# Recognizing a mixed helical surface on a DUF2769 protein

A surface built from small residues, flexible methionines and scattered charges poses a double problem: a binder must cover its nonpolar parts while accommodating groups that prefer water. The target here, a DUF2769 domain-containing protein from Chloroflexota, offers such a surface to a 69-residue minibinder. Every verdict on binding, like every structure, comes from computation rather than measurement.

Target sequence: MPRIEYTKDNLGDCRCPNCPVRETSACIANRVAQIGQTQATVMSVPGAPARMPAPQAVQMLFCSHAVGKSECTDLNTSLACNCPGCPVWTRNDLGSTYFCTRGAAA

Starting binder: DEEEEEMELLFLQYLFRFLVKILRRLLQRRRRGEKVDEREIRQLIRDIIILRRNVIRRRRRIRRRKQQQ

Computed backbone of the complex, before any changes:
């Protein structure tokens, strides 16, 4: 299984943000909202740098081993996964799907 | 470095778009008569404004640096 690196190009091309599997998860929504609140609080201080959260917290690019599977248990795996339509998936010839629940080793 | 700064911008844009989506869903639920947490709505609005301002600021910074190269 190719190793998906945690890079600008992969984050920008990732289709997990609009994937039906995570779209209705309240757990994902709460985690991203908490990150947004934290970042907004930090950036309300003049001159404070924004920092990327740890890769495990970004809630996207789950096919990267740096991110790992989601800790959320309310992902709807009965819905079709976006992975086959994702540029990261296609250019790396990944053979698995549902990385958000399986992790990069899937 | 330059790639890290660009990754930060992408992530801030992702956060901004996601929070707007959450806000829209909460507003739609309220229109349907569902009980929603008004404090959460106000917090989202504040966070979105701050994120948007910073996305714009960072885009300008990156654009200026690339013009000097």

The binder's first helix reaches from Lys8 to Glu23 of the target, and its second lies against the target's Gln37, Ala40 and Met43. Each variant is made from, and compared with, the best design so far, called the template.

## 1. Asp47Tyr, Ile50Tyr and Arg53Gln

Predicted binding with Asp47Tyr, Ile50Tyr and Arg53Gln worsens sharply. Tyr47 keeps the aspartate's contacts with target Gln37 and Ala40, adding a hydrogen bond to Gln37, while Tyr50 trades target Met43 for Ser44. Position 53 has no lasting contact in either form. Leaving Met43 may be costly, but the edits cannot be separated, and none is kept.

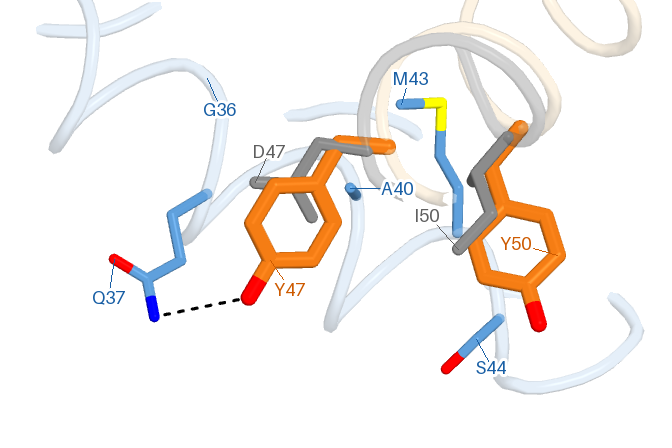
Asp47Tyr and Ile50Tyr, with old side chains gray, new ones orange, and target residues including Gln37, Ala40, Met43 and Ser44 blue. Throughout, dashed lines are the polar contacts of just the one model drawn; some don't hold up in repeat predictions, and the text doesn't count them.

## 2. Arg25His

With Arg25His, the binder is expected to bind far less tightly. Arginine forms a salt bridge with target Glu23, whereas the shorter, mostly neutral histidine finds no steady partner. Packing on target Val32 and Met43 also thins elsewhere, suggesting that this ion pair helps seat the whole binder. Arg25 stays.

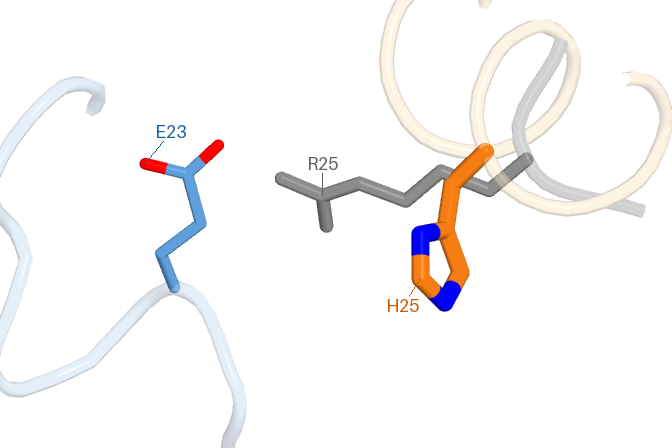
Arg25His beside target Glu23.

## 3. Ile22Met

Ile22Met raises the binder's predicted affinity. Isoleucine only grazes target Ala29 and Ala33, while methionine settles against Ala33. The gain could reflect that contact or simply the removal of isoleucine's branch next to the helix backbone. This variant becomes the template.

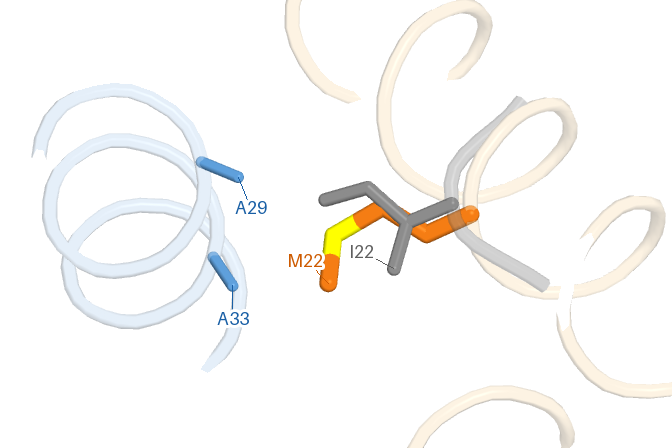
Ile22Met with target Ala29 and Ala33.

## 4. Glu6Gln, Leu10Tyr and Phe18Tyr

With Glu6Gln, Leu10Tyr and Phe18Tyr, the modelled binder holds the target less firmly. Gln6 still touches target Lys8 but cannot form the glutamate's salt bridge. Both tyrosines keep their predecessors' target partners: Lys8 and Gly12 for position 10, Ala29 and Val32 for position 18. The lost charge or the added hydroxyls could be responsible, and the template is unchanged.

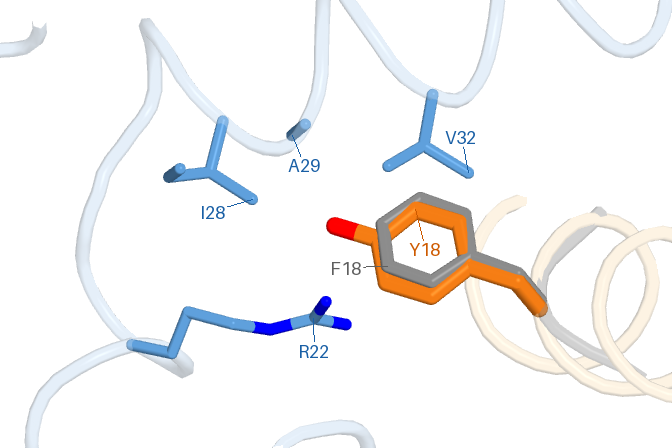
Phe18Tyr among target Arg22, Ile28, Ala29 and Val32.

## 5. Phe18Arg

The computed grip of the Phe18Arg variant loosens. Phenylalanine covers target Ala29 and Val32. Arginine keeps Val32 and gains a salt bridge to target Glu23 and a hydrogen bond to the backbone of target Pro17, but brings its positive charge near target Arg22. Binder Tyr14 also loses Val32. Repulsion and poorer nonpolar packing probably outweigh the new bonds, and Phe18 is retained.

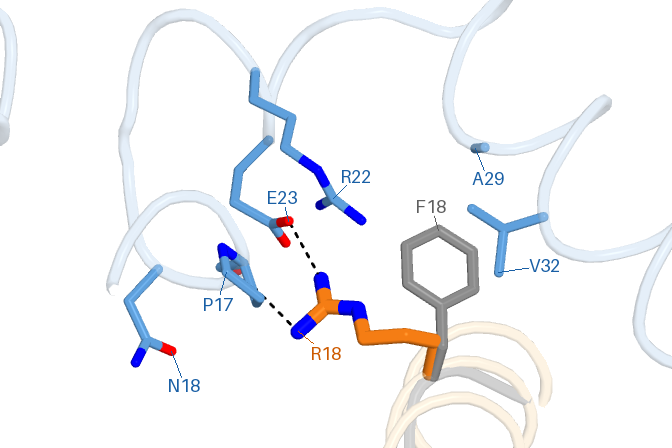
Phe18Arg with target Pro17, Arg22, Glu23, Ala29 and Val32.

## 6. Glu3Leu, Leu15Lys and Arg58Ser

In predicted binding, the combination of Glu3Leu, Leu15Lys and Arg58Ser is a large step backward. In the template, Glu3 hydrogen-bonds to the backbone of target Lys8, Leu15 rests on target Ile35, Gly36 and Gln39, and Arg58 meets target Ala50. The variant cannot be placed reliably and is dropped. Burying a charge at position 15 is a plausible but unproven cause.

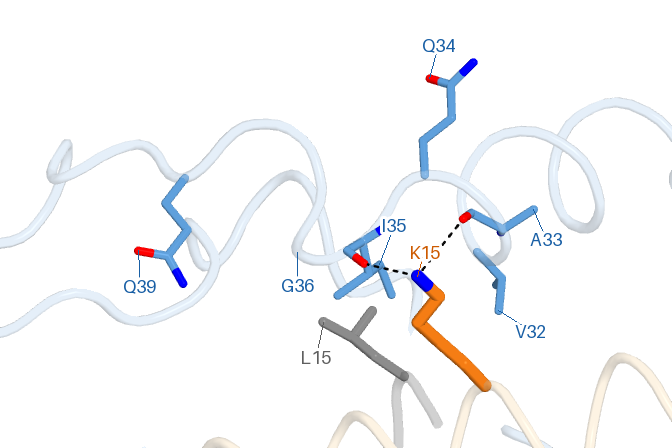
Leu15Lys near target Val32, Ile35, Gly36 and Gln39.

## 7. Glu3Gln, Tyr14Thr and Phe18Val

Modelled binding with Glu3Gln, Tyr14Thr and Phe18Val worsens greatly. Gln3 lets go of target Lys8. Thr14 keeps target Pro17 and Met60 but loses Val32 and the hydrogen bond to Arg22, and Val18 no longer reaches target Ala29. Shrinking two neighbouring aromatics probably leaves this patch poorly covered, despite some new contacts elsewhere. The template stands.

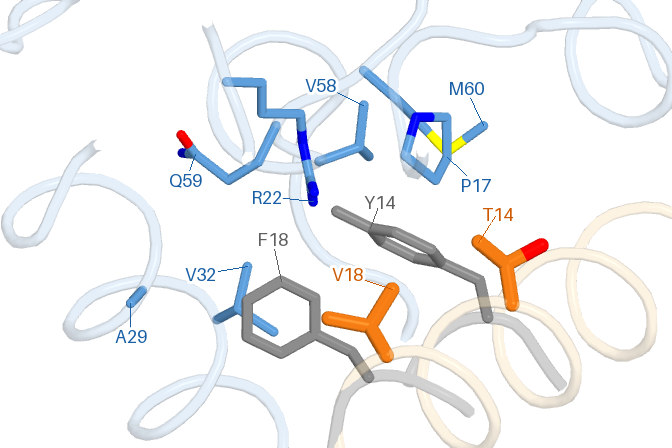
Tyr14Thr and Phe18Val facing target Pro17, Arg22, Ala29, Val32 and Met60.

## 8. Leu51Phe

With Leu51Phe, the binder is expected to bind about as tightly as before. Leucine touches only target Met43, while the ring also reaches Gly36, Gln39 and Ala40. However, binder Leu19 loses target Ala33 and Gly36, and binder Gln43 loses target Gln37. Contact seems merely redistributed, and the edit is not kept.

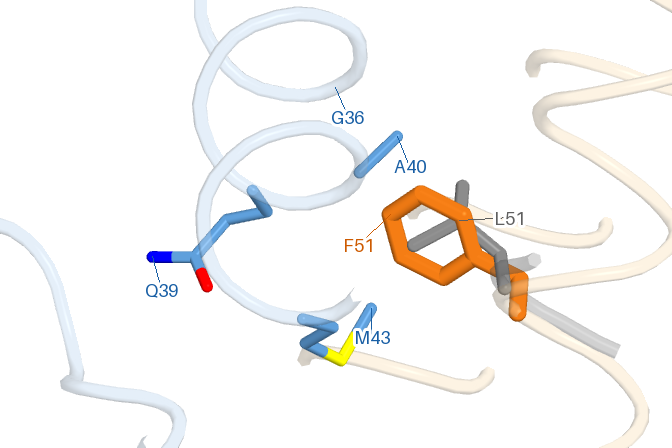
Leu51Phe against target Gly36, Gln39, Ala40 and Met43.

## 9. Glu8Arg

Glu8Arg leaves predicted affinity essentially unchanged. Glutamate lies against target Met52; arginine does too, while also touching target Arg51 and hydrogen-bonding to the backbone of target Ala50. The sign of the charge appears to matter little here, and the template keeps Glu8.

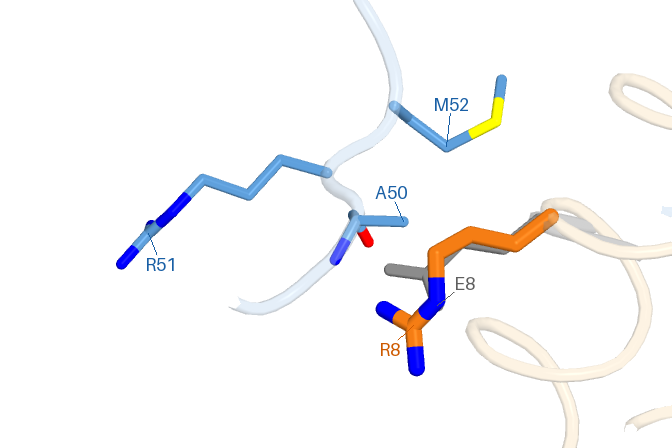
Glu8Arg beside target Ala50, Arg51 and Met52.

## 10. Leu10Ile

With Leu10Ile, the modelled binder holds the target about as firmly. Both isomers contact target Lys8 and Gly12, and isoleucine adds target Leu11. Their matching size and nonpolar character probably make them interchangeable here. Leu10 stays.

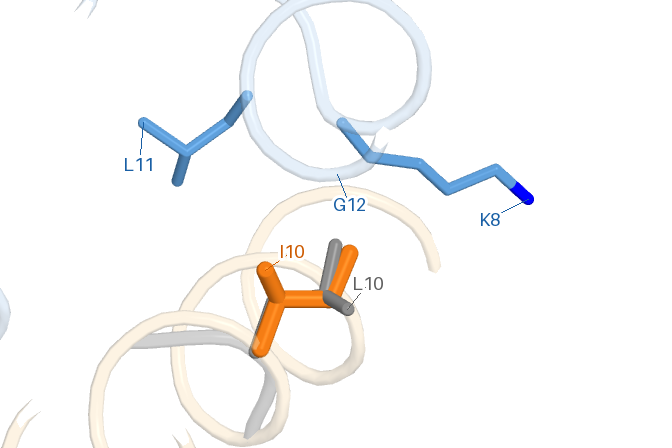
Leu10Ile with target Lys8, Leu11 and Gly12.

## 11. Glu6Met, Leu15Met and Leu51Met

The predicted grip of the variant carrying Glu6Met, Leu15Met and Leu51Met loosens drastically. The edits remove the charge that pairs with target Lys8 and replace the leucines lying on target Ile35, Gly36, Gln39 and Met43 with more flexible chains. No dependable binding arrangement emerges, so contacts cannot identify the cause. All three are discarded.

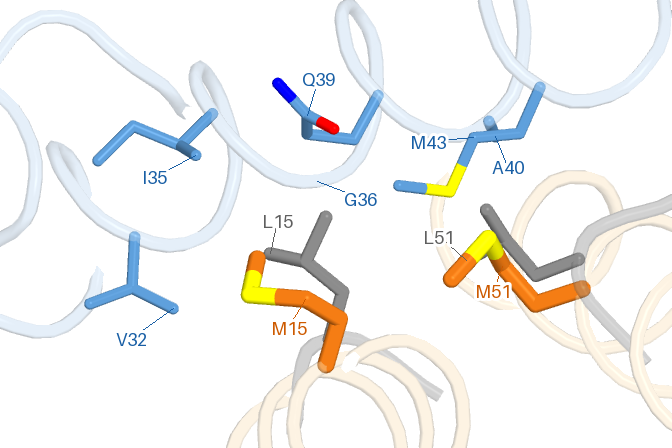
Leu15Met and Leu51Met along target Ile35, Gly36, Gln39 and Met43.

## 12. Met7Lys, Arg25Lys and Gln43His

In computed binding, the set Met7Lys, Arg25Lys and Gln43His falls far behind the template. Before editing, Met7 rests on target Tyr6, Thr7 and Lys8, Arg25 pairs with target Glu23, and Gln43 touches target Gln37. A lysine beside target Lys8 might be repelled, but the variant's position is too uncertain to tell. The template is retained.

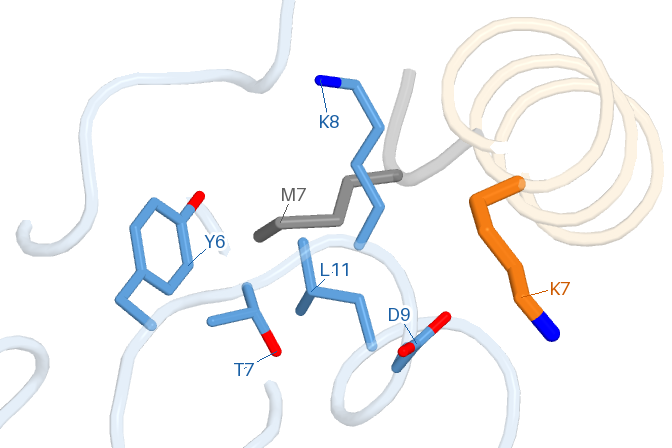
Met7Lys near target Tyr6, Thr7, Lys8 and Leu11.

## 13. Glu8Phe, Leu19Phe and Gln28Ile

Predicted binding with Glu8Phe, Leu19Phe and Gln28Ile improves. Where glutamate meets only target Met52, Phe8 also covers Gln39, Ala50 and Arg51. Phe19 keeps target Ala33 and Gly36 and picks up Gln37, which binder Gln43 releases. Position 28 forms no steady contact before or after. Broader nonpolar coverage is a likely explanation, though no single edit can be credited. All three enter the template.

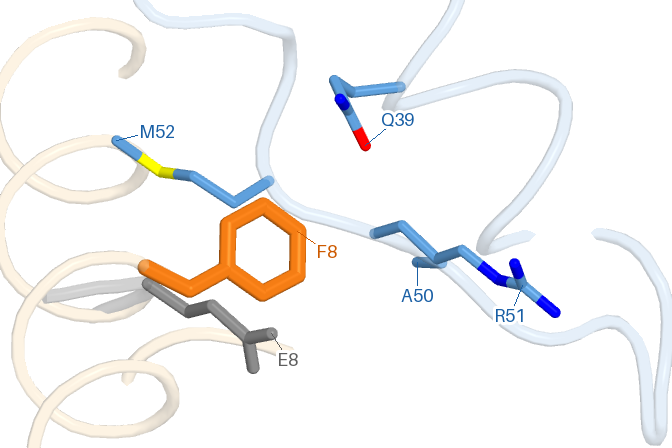
Glu8Phe with target Gln39, Ala50, Arg51 and Met52.

## 14. Phe11His

With Phe11His, the binder is expected to bind roughly as tightly. Histidine keeps target Met52 and Pro53 but gives up Ile35 and Val58, and binder Leu51 slips off target Met43. The contacts do not explain why these losses cost so little. Phe11 remains.

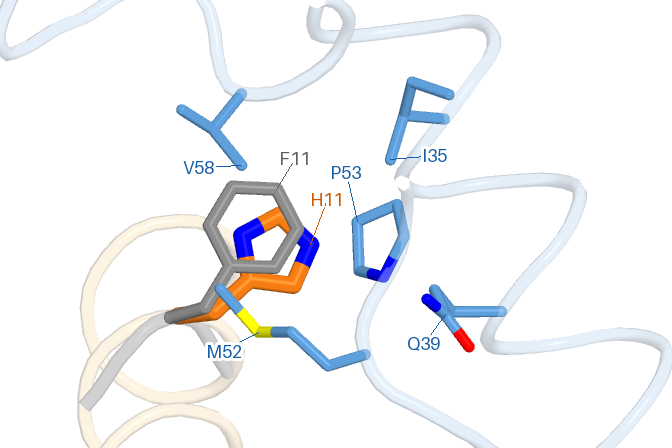
Phe11His among target Ile35, Met52, Pro53 and Val58.

## 15. Phe8Leu

Phe8Leu keeps computed affinity about level. Leucine loses target Gln39 but still lies along Ala50, Arg51 and Met52, and binder Met7 now reaches Met52 as well. A smaller nonpolar group appears sufficient for this target loop, but the template keeps Phe8.

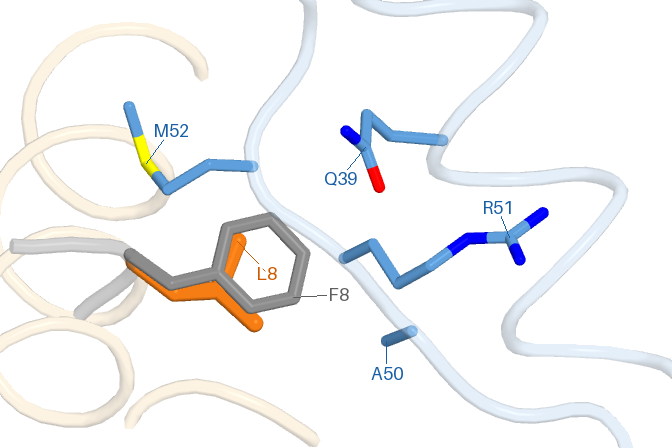
Phe8Leu beside target Gln39, Ala50, Arg51 and Met52.

## 16. Ile50Trp

With Ile50Trp, the modelled binder holds the target much less firmly. Isoleucine sits on target Ala40 and Met43, whereas tryptophan leaves both for Ser44. Tyrosine shifts similarly in the first variant, suggesting that large rings do not fit this nonpolar spot. Ile50 stays.

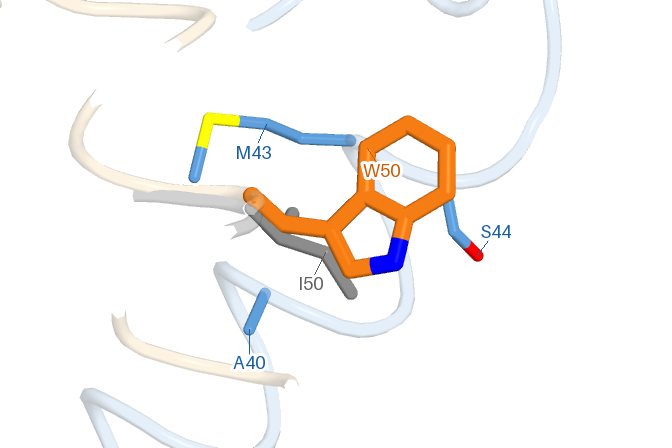
Ile50Trp with target Ala40, Met43 and Ser44.

## 17. Glu3Asp, Tyr14Leu and Leu51His

The predicted grip of the variant with Glu3Asp, Tyr14Leu and Leu51His loosens. The shorter Asp3 misses target Lys8. Leu14 retains only target Met60, losing Pro17, Val32 and the hydrogen bond to Arg22. His51 exchanges target Met43 for a hydrogen bond to the backbone of Gly36. Any of these changes could contribute, and none is carried forward.

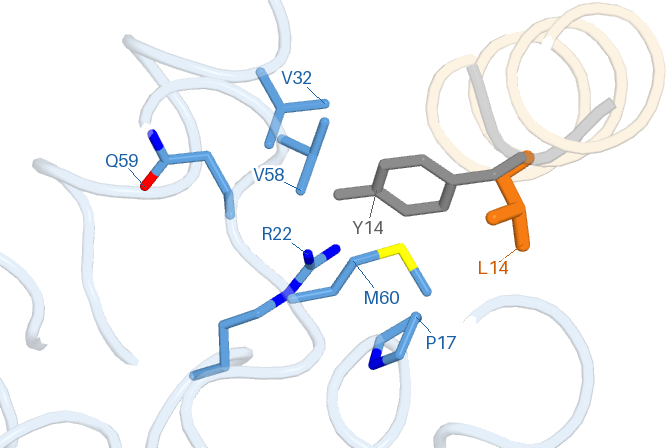
Tyr14Leu facing target Pro17, Arg22, Val32 and Met60.

## 18. Met22Asn

In predicted binding, Met22Asn is neither a clear gain nor a clear loss. Asparagine gives up methionine's contact with target Ala33, which binder Phe18 now touches. Direct packing from position 22 therefore seems dispensable in this template, and the earlier gain may owe more to removing isoleucine. Met22 is retained.

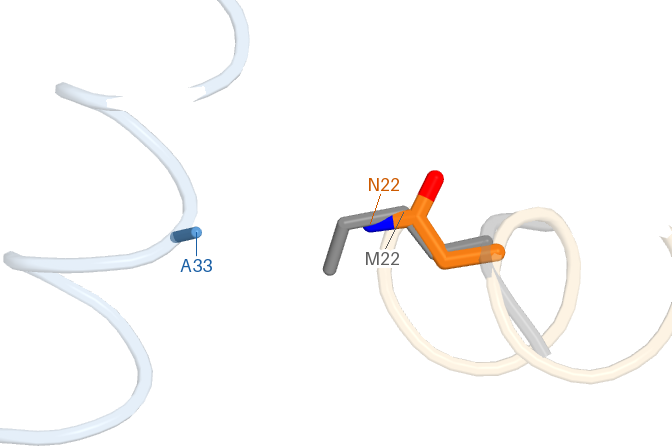
Met22Asn beside target Ala33.

## What the target asks of a binder

The best design carries Glu8Phe, Leu19Phe, Ile22Met and Gln28Ile. Its interface is modelled with confidence, and it is predicted to bind far better than the starting design.

Final binder: DEEEEEMFLLFLQYLFRFFVKMLRRLLIRRRRGEKVDEREIRQLIRDIIILRRNVIRRRRRIRRRKQQQ

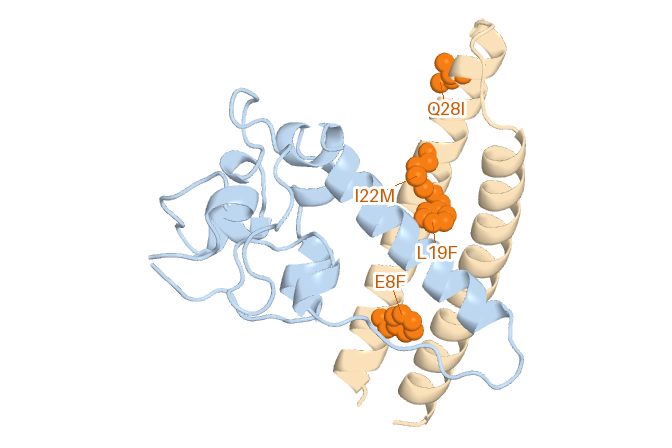
The final complex, with the target pale blue, the binder pale orange and side chains that differ from the start as orange spheres.

The predictions favor a nonpolar first-helix face with complementary charges at its ends. Binder Arg25, joined by Lys21, pairs with target Glu23, and its replacement by histidine alone is very costly. Binder Glu3 and Glu6 engage target Lys8, although their value is inferred only from combined edits.

Between those ends, the models favor an uncharged ring, Phe18, over target Ala29 and Val32. Combined edits also support binder Met7, Leu15 and Phe19, a nonpolar residue at position 8, and Tyr14 with its hydrogen bond to target Arg22. On the second helix, the compact Ile50 suits target Ala40 and Met43. Binder positions 8, 10, 11, 22 and 51 each tolerate some change.

The predictions argue against large rings at binder position 50, a positive charge at position 18 beside target Arg22, and loss of the Arg25 salt bridge. More tentatively, they disfavor shrinking Tyr14 or placing lysine at positions 7 and 15.